Scientist: An isoleucine sits on a proline-rich loop of our target, 2-amino-4-hydroxy-6-hydroxymethyldihydropteridine diphosphokinase from Actinomycetota, and a 71-residue minibinder lies across that loop.

The target is MARTYLALGSNLGNRIEYLRQAVCSIPGQVRCSRVYETEPIQAPEGSGPFLNAVVGFDYAADKRALLDLVHELELQAKRERNQINGPRTLDVDVIYVEGMFSIDPLMTVPHPRCAERAFVIAPLFELDPELAGQLNRKMAEEIGLALNQQLSCPYPGVWIYSESIC

The starting binder is MEKPDFENMTADELIDWLRQEFEEILEEIRSENPDLSFSELEELAIEYLEENNPYYAEFAKVYEKIFERNQ

The two are predicted to dock like this:
Amino acid sequence: MARTYLALGSNLGNRIEYLRQAVCSIPGQVRCSRVYETEPIQAPEGSGPFLNAVVGFDYAADKRALLDLVHELELQAKRERNQINGPRTLDVDVIYVEGMFSIDPLMTVPHPRCAERAFVIAPLFELDPELAGQLNRKMAEEIGLALNQQLSCPYPGVWIYSESIC
Amino acid sequence: MEKPDFENMTADELIDWLRQEFEEILEEIRSENPDLSFSELEELAIEYLEENNPYYAEFAKVYEKIFERNQ
């Protein structure tokens, strides 16, 4: 079993419900950050703002098992919307798996794009501030100061939307 | 194909390069092995990329240090 973090994102349909259903489908005890809202960056036409959260749990340190979990979470969101072949309603990225380093094109871990995104680092900081700093020291320090001051916008373009869905 | 300038690539560019090389190999392996499962094709494509791409070792070395850029 390894400490695992996923980044969850949704910008289409009932965004908060898709995040909640994803959390309910992860086995074992799950720790959830608060939910953040961000403006879409270079998103397809008709995309609304994203809701983002990070979840932490213990899981098998196995790439295939994690890929299967991620695929099932995303497919479940499509089934709930009744659009199996429609646009994605939930994005799931593996941020980090304890003891794993992977440059596999199917699953890069730790995830370098996630480490550059405040909408990932802010919720991650709530669950694991040390890891957030290891991934992006400058951003994590700025976010940490803002969160300690209870600011609702801990980084430009990223707002606290709601309390944790766990 | 020209040698990529990995040291000056962003994280997005590095990931995109890796995925493009992987998809090219996967397509070739799939066409030559129609009876293999998708999982088996993926494993062979990754192994082939690691063993045969002339730039993979340099890519991996740069990629391992990518988080140092955020310090």

Colleague: That is target Ile103, with Pro105, Pro110 and Pro112 further along and Arg64 and Arg113 flanking the site. Every structure and outcome here is computed, so each effect on binding is a prediction rather than a measurement.

Scientist: Each variant is compared with the baseline, the best design so far. What about Y63H? In the binder's third helix, Tyr63 rests against target Ile103, Thr108 and Pro112.

Colleague: It ranks better and becomes the baseline. His63 keeps Ile103 and Pro112, adds Phe101 and hydrogen-bonds to the backbone of Pro110. The smaller polar ring probably fits more comfortably against the loop.

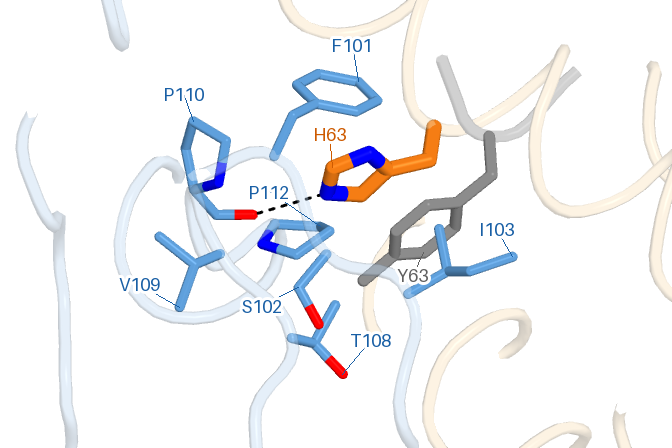
Y63H beside Phe101, Ile103, Pro110 and Pro112, with the old side chain gray, the new one orange and target residues blue. The close-ups each come from a single predicted structure, whose polar contacts are dashed; the text counts only contacts that most of the models share.

Scientist: And D12M, in the first helix? Binder Asp12 forms salt bridges with target Arg113 and Arg117, plus a backbone hydrogen bond to Arg113.

Colleague: Predicted affinity is far lower, and no reliable complex emerges. Methionine cannot form salt bridges, which may matter in this arrangement.

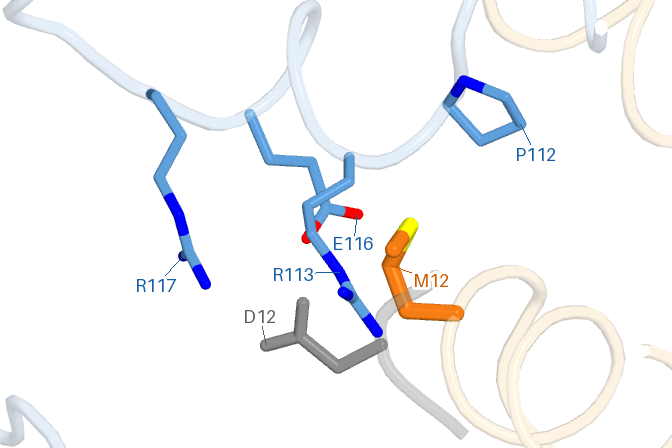
D12M laid onto the earlier pose, near Arg113, Glu116 and Arg117.

Scientist: Take F22Y+S39W+F67M. Binder Phe22 lies on target Pro105 and Leu106, Ser39 in the second helix grazes Arg64, and Phe67 in the third covers Pro110, Pro112, Ala115 and Leu135.

Colleague: The combination ranks worse. Tyr22 keeps the same partners and Trp39 meets Arg64, Leu67 and Asp68, but Met67 loses Ala115 and Leu135. Thinner coverage of that nonpolar patch could contribute, though no mutation is isolated.

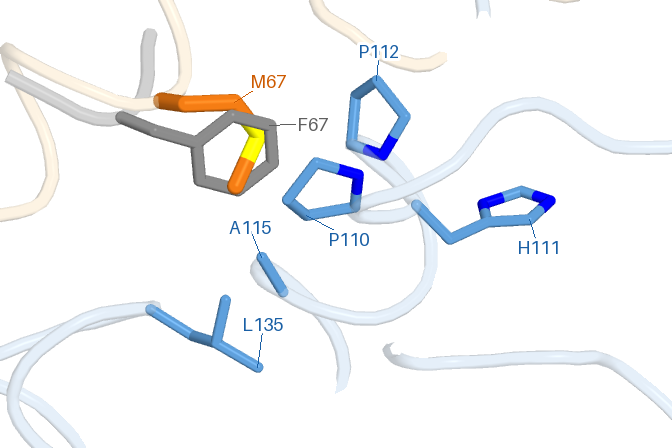
F67M beside Pro110, Pro112, Ala115 and Leu135.

Scientist: How does L18V+I46A+N70L fare? Binder Leu18 and Ile46 both contact target Pro105, while Asn70 just brushes Gln134.

Colleague: Far worse, with no dependable placement of the binder. Shortening both side chains around Pro105 plausibly leaves a gap, but Leu70 may share the blame.

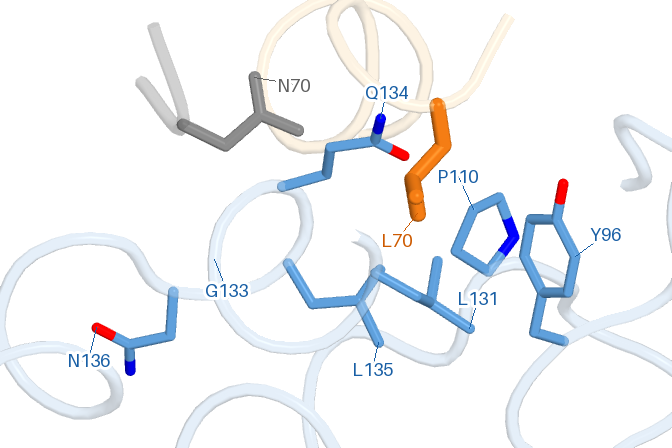
N70L laid onto the earlier pose, near Tyr96, Gln134 and Leu135.

Scientist: What does I15M do? From the first helix, binder Ile15 meets target Thr108, His111, Pro112 and Arg113.

Colleague: Predicted affinity is higher, so Met15 joins His63 in the baseline. Its partners are unchanged, but a flexible, unbranched chain may settle among them more easily. Binder Arg19 also moves away from the like charge of target Arg113.

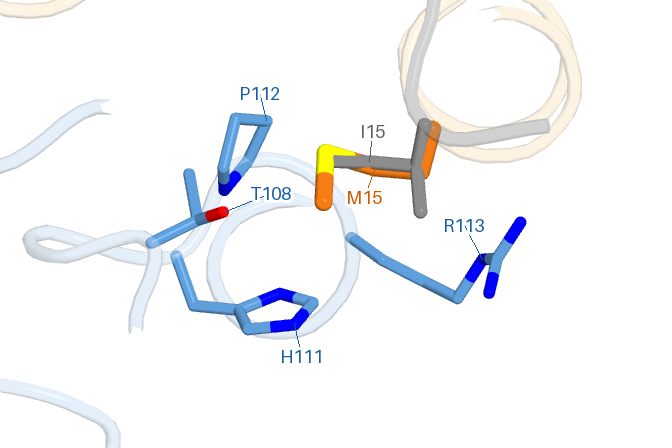
I15M among Thr108, His111, Pro112 and Arg113.

Scientist: And A60K? Binder Ala60, in the third helix, sits against target Ile103.

Colleague: That ranks worse. Lys60 still touches Ile103, but binder Tyr56 loses its hydrogen bond to that residue's backbone, and Leu49 leaves Pro105. A long, charged chain seems to disturb its neighbors here.

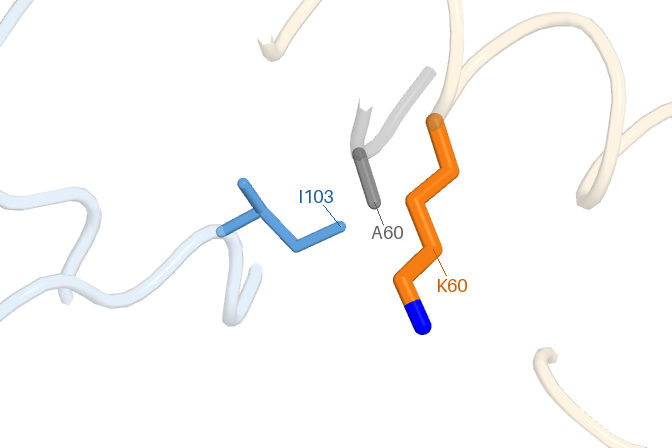
A60K beside Ile103.

Scientist: S39E puts an acid where binder Ser39 only skims target Arg64. What happens?

Colleague: The ranking is about the same, so Ser39 stays. Glu39 does form a salt bridge with Arg64. At the edge of the interface, that pairing may only repay the cost of displacing water.

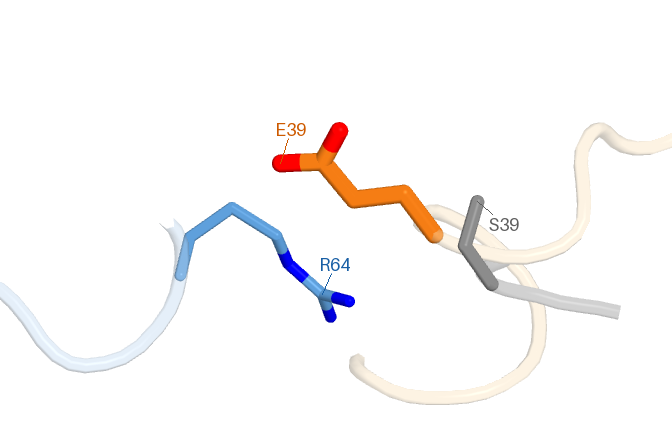
S39E beside Arg64.

Scientist: Consider A11D+F67V+N70V. Binder Ala11 contacts target Pro112 and Glu116, Phe67 covers its nonpolar patch, and Asn70 lightly touches the stretch from Gly133 to Arg137.

Colleague: Predicted affinity is lower, and the binder shifts. Asp11 only grazes Arg113, Val67 trades the patch for Phe101, and Val70 meets Tyr96, Leu131 and Leu135. Binder Met15 also loses Thr108 and Pro112. Weaker coverage around Pro112 may be the cost, without any one mutation being clearly responsible.

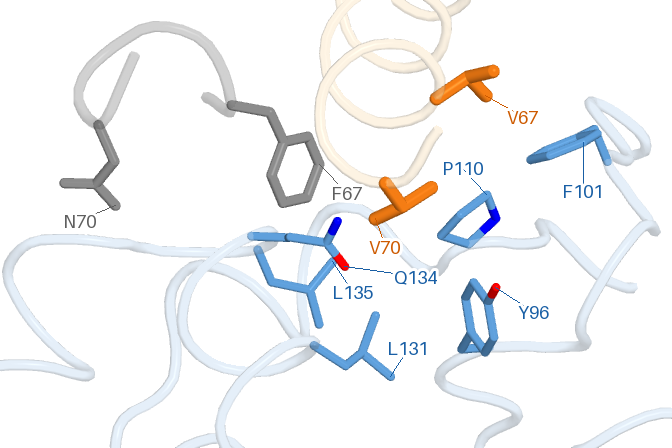
N70V and F67V near Tyr96, Phe101, Pro110 and Leu135, with the old binder laid onto the new pose.

Scientist: What about E42K+E64D+N70F? Binder Glu42 pairs with target Arg64 and touches Leu106, Glu64 lies against Phe101, and Asn70 has those same light contacts.

Colleague: This variant ranks far worse and yields no trustworthy pose. Lysine would turn the attraction to Arg64 into repulsion, although the shorter Asp64 or bulky Phe70 could also interfere.

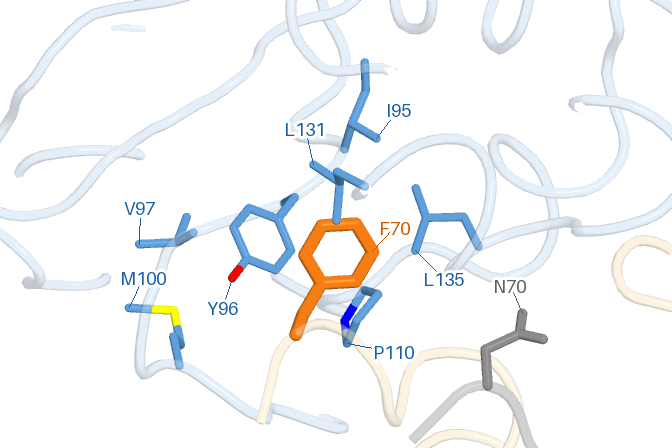
N70F laid onto the earlier pose, near Tyr96, Pro110, Leu131 and Leu135.

Scientist: And E42R alone, replacing that same second-helix partner of Arg64 and Leu106?

Colleague: Predicted affinity is again far lower. Arg42 keeps Leu106, adds Leu67 and forms a salt bridge with Asp68, but it puts a positive charge beside target Arg64. Together with the lysine variant, this suggests the position suits an acid.

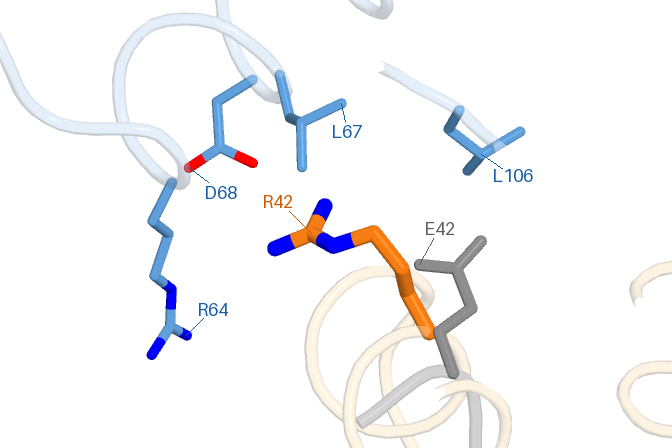
E42R among Arg64, Leu67, Asp68 and Leu106.

Scientist: How about A60L, a larger nonpolar group where binder Ala60 touches target Ile103?

Colleague: It ranks far worse, and the model cannot place the binder with confidence. Since lysine also does poorly, limited room is a likelier explanation than charge alone.

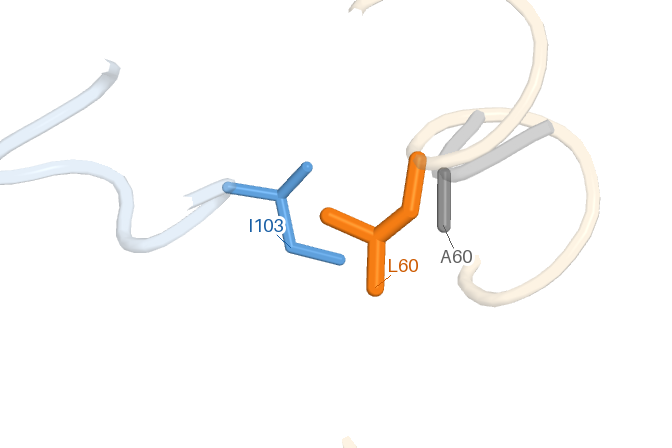
A60L laid onto the earlier pose, beside Ile103.

Scientist: Suppose we combine D12M+L18V+F67M. Binder Asp12 pairs with target Arg113 and Arg117, Leu18 contacts Pro105, and Phe67 spans Pro110, Pro112, Ala115 and Leu135.

Colleague: The ranking is far worse, with no credible complex. Each mutation has already appeared in a poorer variant. Giving up salt bridges while trimming nonpolar contacts may be too much, but I cannot apportion the loss.

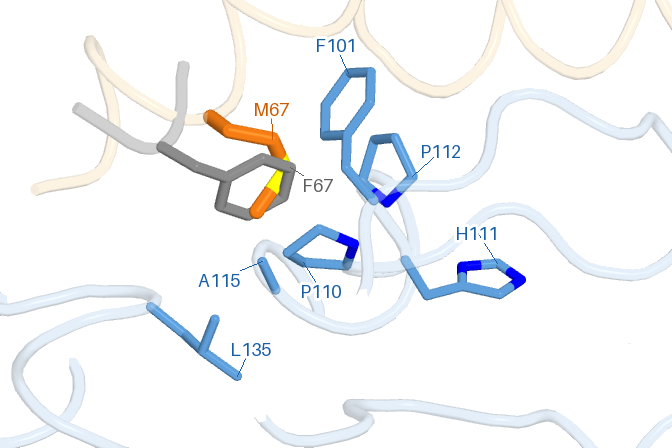
F67M near Phe101, Pro110, Pro112 and Leu135.

Scientist: What of F59L+A60S? These neighbors in the binder's third helix both press against target Ile103.

Colleague: Predicted affinity is far higher, and both enter the baseline. Leu59 and Ser60 touch Ile103 only lightly, with Ser60 also grazing Phe101. Meanwhile binder Leu18 reaches Ile103 and Ile46 gains Pro105 and Leu106, although Asp12 loses its bridge to Arg117. Removing the large ring may let the loop nestle between the helices, but the two mutations are not separated.

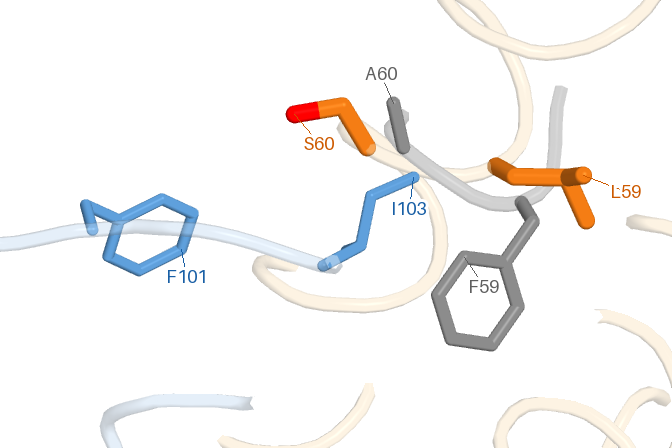
A60S and F59L beside Phe101 and Ile103.

Scientist: Now D12M+S39W+E43L. Binder Asp12 pairs with target Arg113, Ser39 brushes Arg64, and Glu43 in the second helix forms a salt bridge with Arg64.

Colleague: It ranks better, and all three are carried forward. The binder shifts, with Met12 lying along Arg113 and Glu116, Trp39 against Leu67 and His71, and Leu43 skimming Arg64 and Leu106. Binder Leu14 and Met15 also reach Ile103. Added nonpolar contact seems to outweigh the lost salt bridges. D12M alone fares far worse on an earlier baseline, so its effect apparently depends on the surrounding residues and the pose.

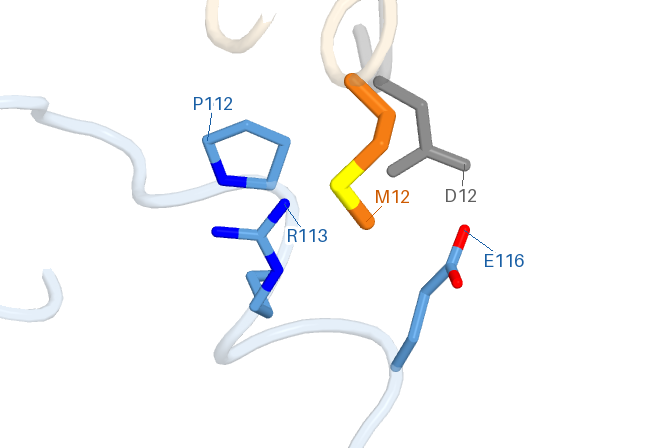
D12M near Pro112, Arg113 and Glu116, with the old binder laid onto the new pose.

Scientist: And M15F+L59F? Binder Met15 now contacts target Ile103, Thr108, Pro112 and Arg113, and Leu59 rests on Ile103.

Colleague: Predicted affinity is far lower, with no convincing pose. Two rigid rings could crowd Ile103. That fits the earlier gain when Phe59 is replaced, though Phe15 may be disruptive itself.

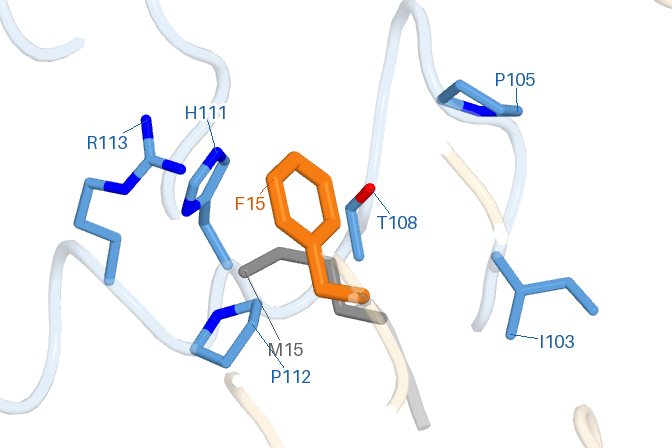
M15F near Ile103, Thr108, Pro112 and Arg113.

Scientist: M12E puts an acid back where binder Met12 lies along target Arg113 and Glu116. What follows?

Colleague: It ranks far worse. Glu12 forms a salt bridge with Arg113 but loses Glu116, while binder Leu14 and Met15 leave Ile103 and Arg19 loses its hydrogen bond to Thr108. An acid suits the earlier arrangement, but here it seems to draw the first helix away from the loop.

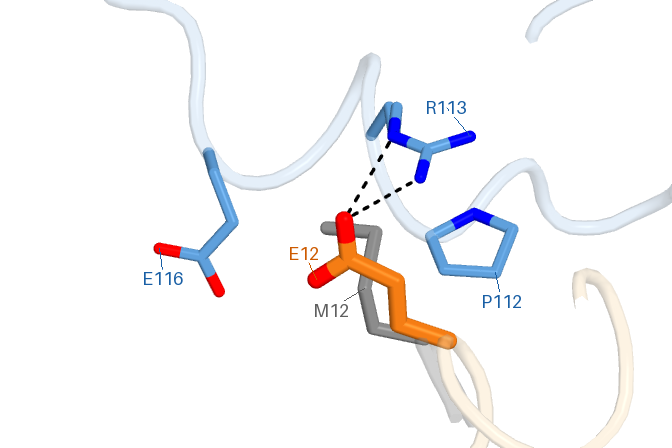
M12E beside Pro112, Arg113 and Glu116.

Scientist: How does F67L compare? In this pose, binder Phe67 touches target Phe101, Pro110 and Leu135.

Colleague: Predicted affinity is lower. Leu67 keeps Phe101 and Pro110 but misses Leu135, and binder Gln71 loses its hydrogen bond to the backbone of Gln134. The ring's reach probably matters, since methionine and valine also lose Leu135 in the modelled complexes.

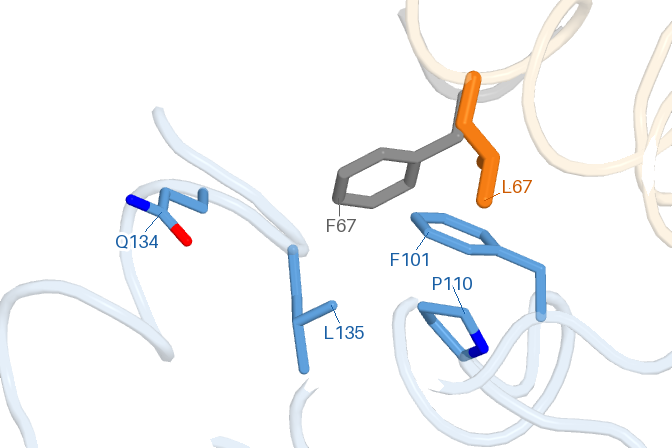
F67L beside Phe101, Pro110, Gln134 and Leu135.

Scientist: W39S+H63Y restores two starting residues. Binder Trp39 covers target Leu67 and His71, while His63 contacts Phe101, Ser102 and Ile103 and hydrogen-bonds to the backbones of Val109 and Pro110. What is the result?

Colleague: The pair ranks far worse. Ser39 exchanges the nonpolar contacts for hydrogen bonds with Asp68. Tyr63 bonds to Pro110 but not Val109, and binder Arg19 leaves Pro105. Both mutations may contribute. Since tyrosine can also bond to Pro110, histidine's earlier advantage probably lies in its overall fit.

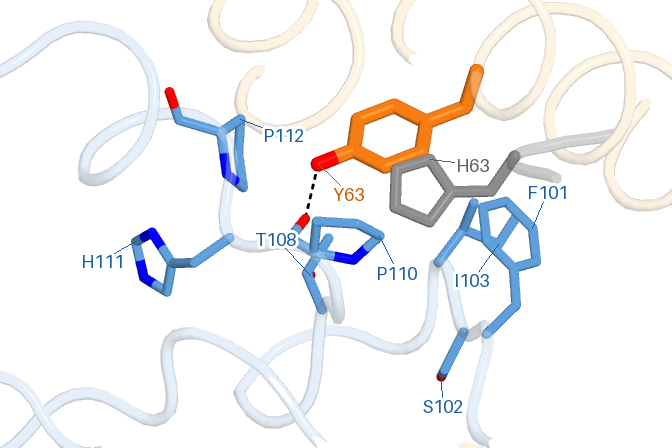
H63Y among Phe101, Ile103, Thr108, Pro110 and Pro112.

Scientist: And R19M+F22H+L43I? Binder Arg19 sits near target Arg113, rests on Pro105, and hydrogen-bonds to that proline's backbone and to Thr108. Phe22 covers Pro105 and Leu106, and Leu43 grazes Arg64 and Leu106.

Colleague: Predicted affinity is far lower. Met19 loses the hydrogen bonds and hardly reaches Pro105, His22 loses Leu106, and Ile43 remains peripheral. A looser hold on the loop likely outweighs any relief from repulsion by Arg113, though the individual effects are unresolved.

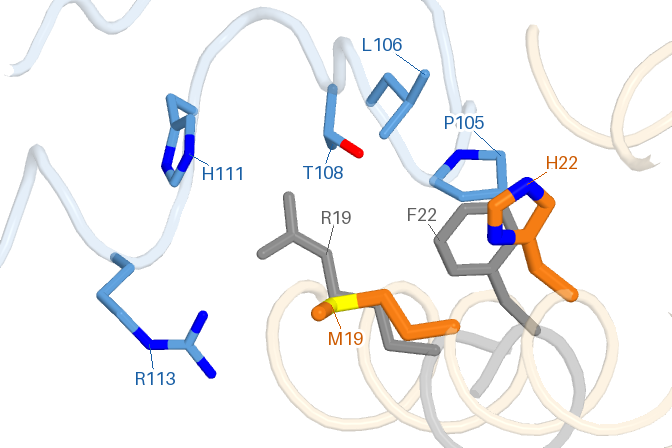
R19M and F22H near Pro105, Leu106, Thr108 and Arg113.

Scientist: Which design is best overall?

Colleague: The one carrying D12M+I15M+S39W+E43L+F59L+A60S+Y63H. It ranks far better than the start, and its interface is predicted with confidence.

Its sequence is MEKPDFENMTAMELMDWLRQEFEEILEEIRSENPDLSFWELELLAIEYLEENNPYYAELSKVHEKIFERNQ

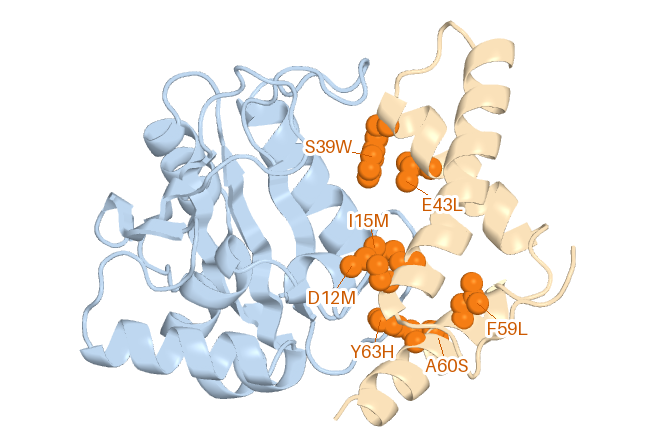
The final complex, with the target pale blue, the binder pale orange and side chains that differ from the start as orange spheres.

Scientist: So what does this target want from a binder?

Colleague: The predictions favor a close, mostly nonpolar fit around the target loop from Phe101 to Pro112. Binder Leu14, Met15, Leu18 and Leu59 surround Ile103, while Leu18, Phe22, Ile46 and Leu49 cover the region of Pro105 and Leu106. Position 60 does best small, and position 67 with a ring that reaches Leu135. His63 and Arg19 supply hydrogen bonds to the loop's backbone.

At the edges, they favor an acid at binder position 42, which pairs with target Arg81 in the final pose, and Asp16 remains paired with Arg113. Trp39 against Leu67 and His71 is favored in combination with Met12 and Leu43.

They argue against bulk at 60, added rings at 15 and 59 together, positive charge at 42 and smaller side chains at 67. A new salt bridge is no assurance of higher predicted affinity, especially when contacts with the loop are lost along the way.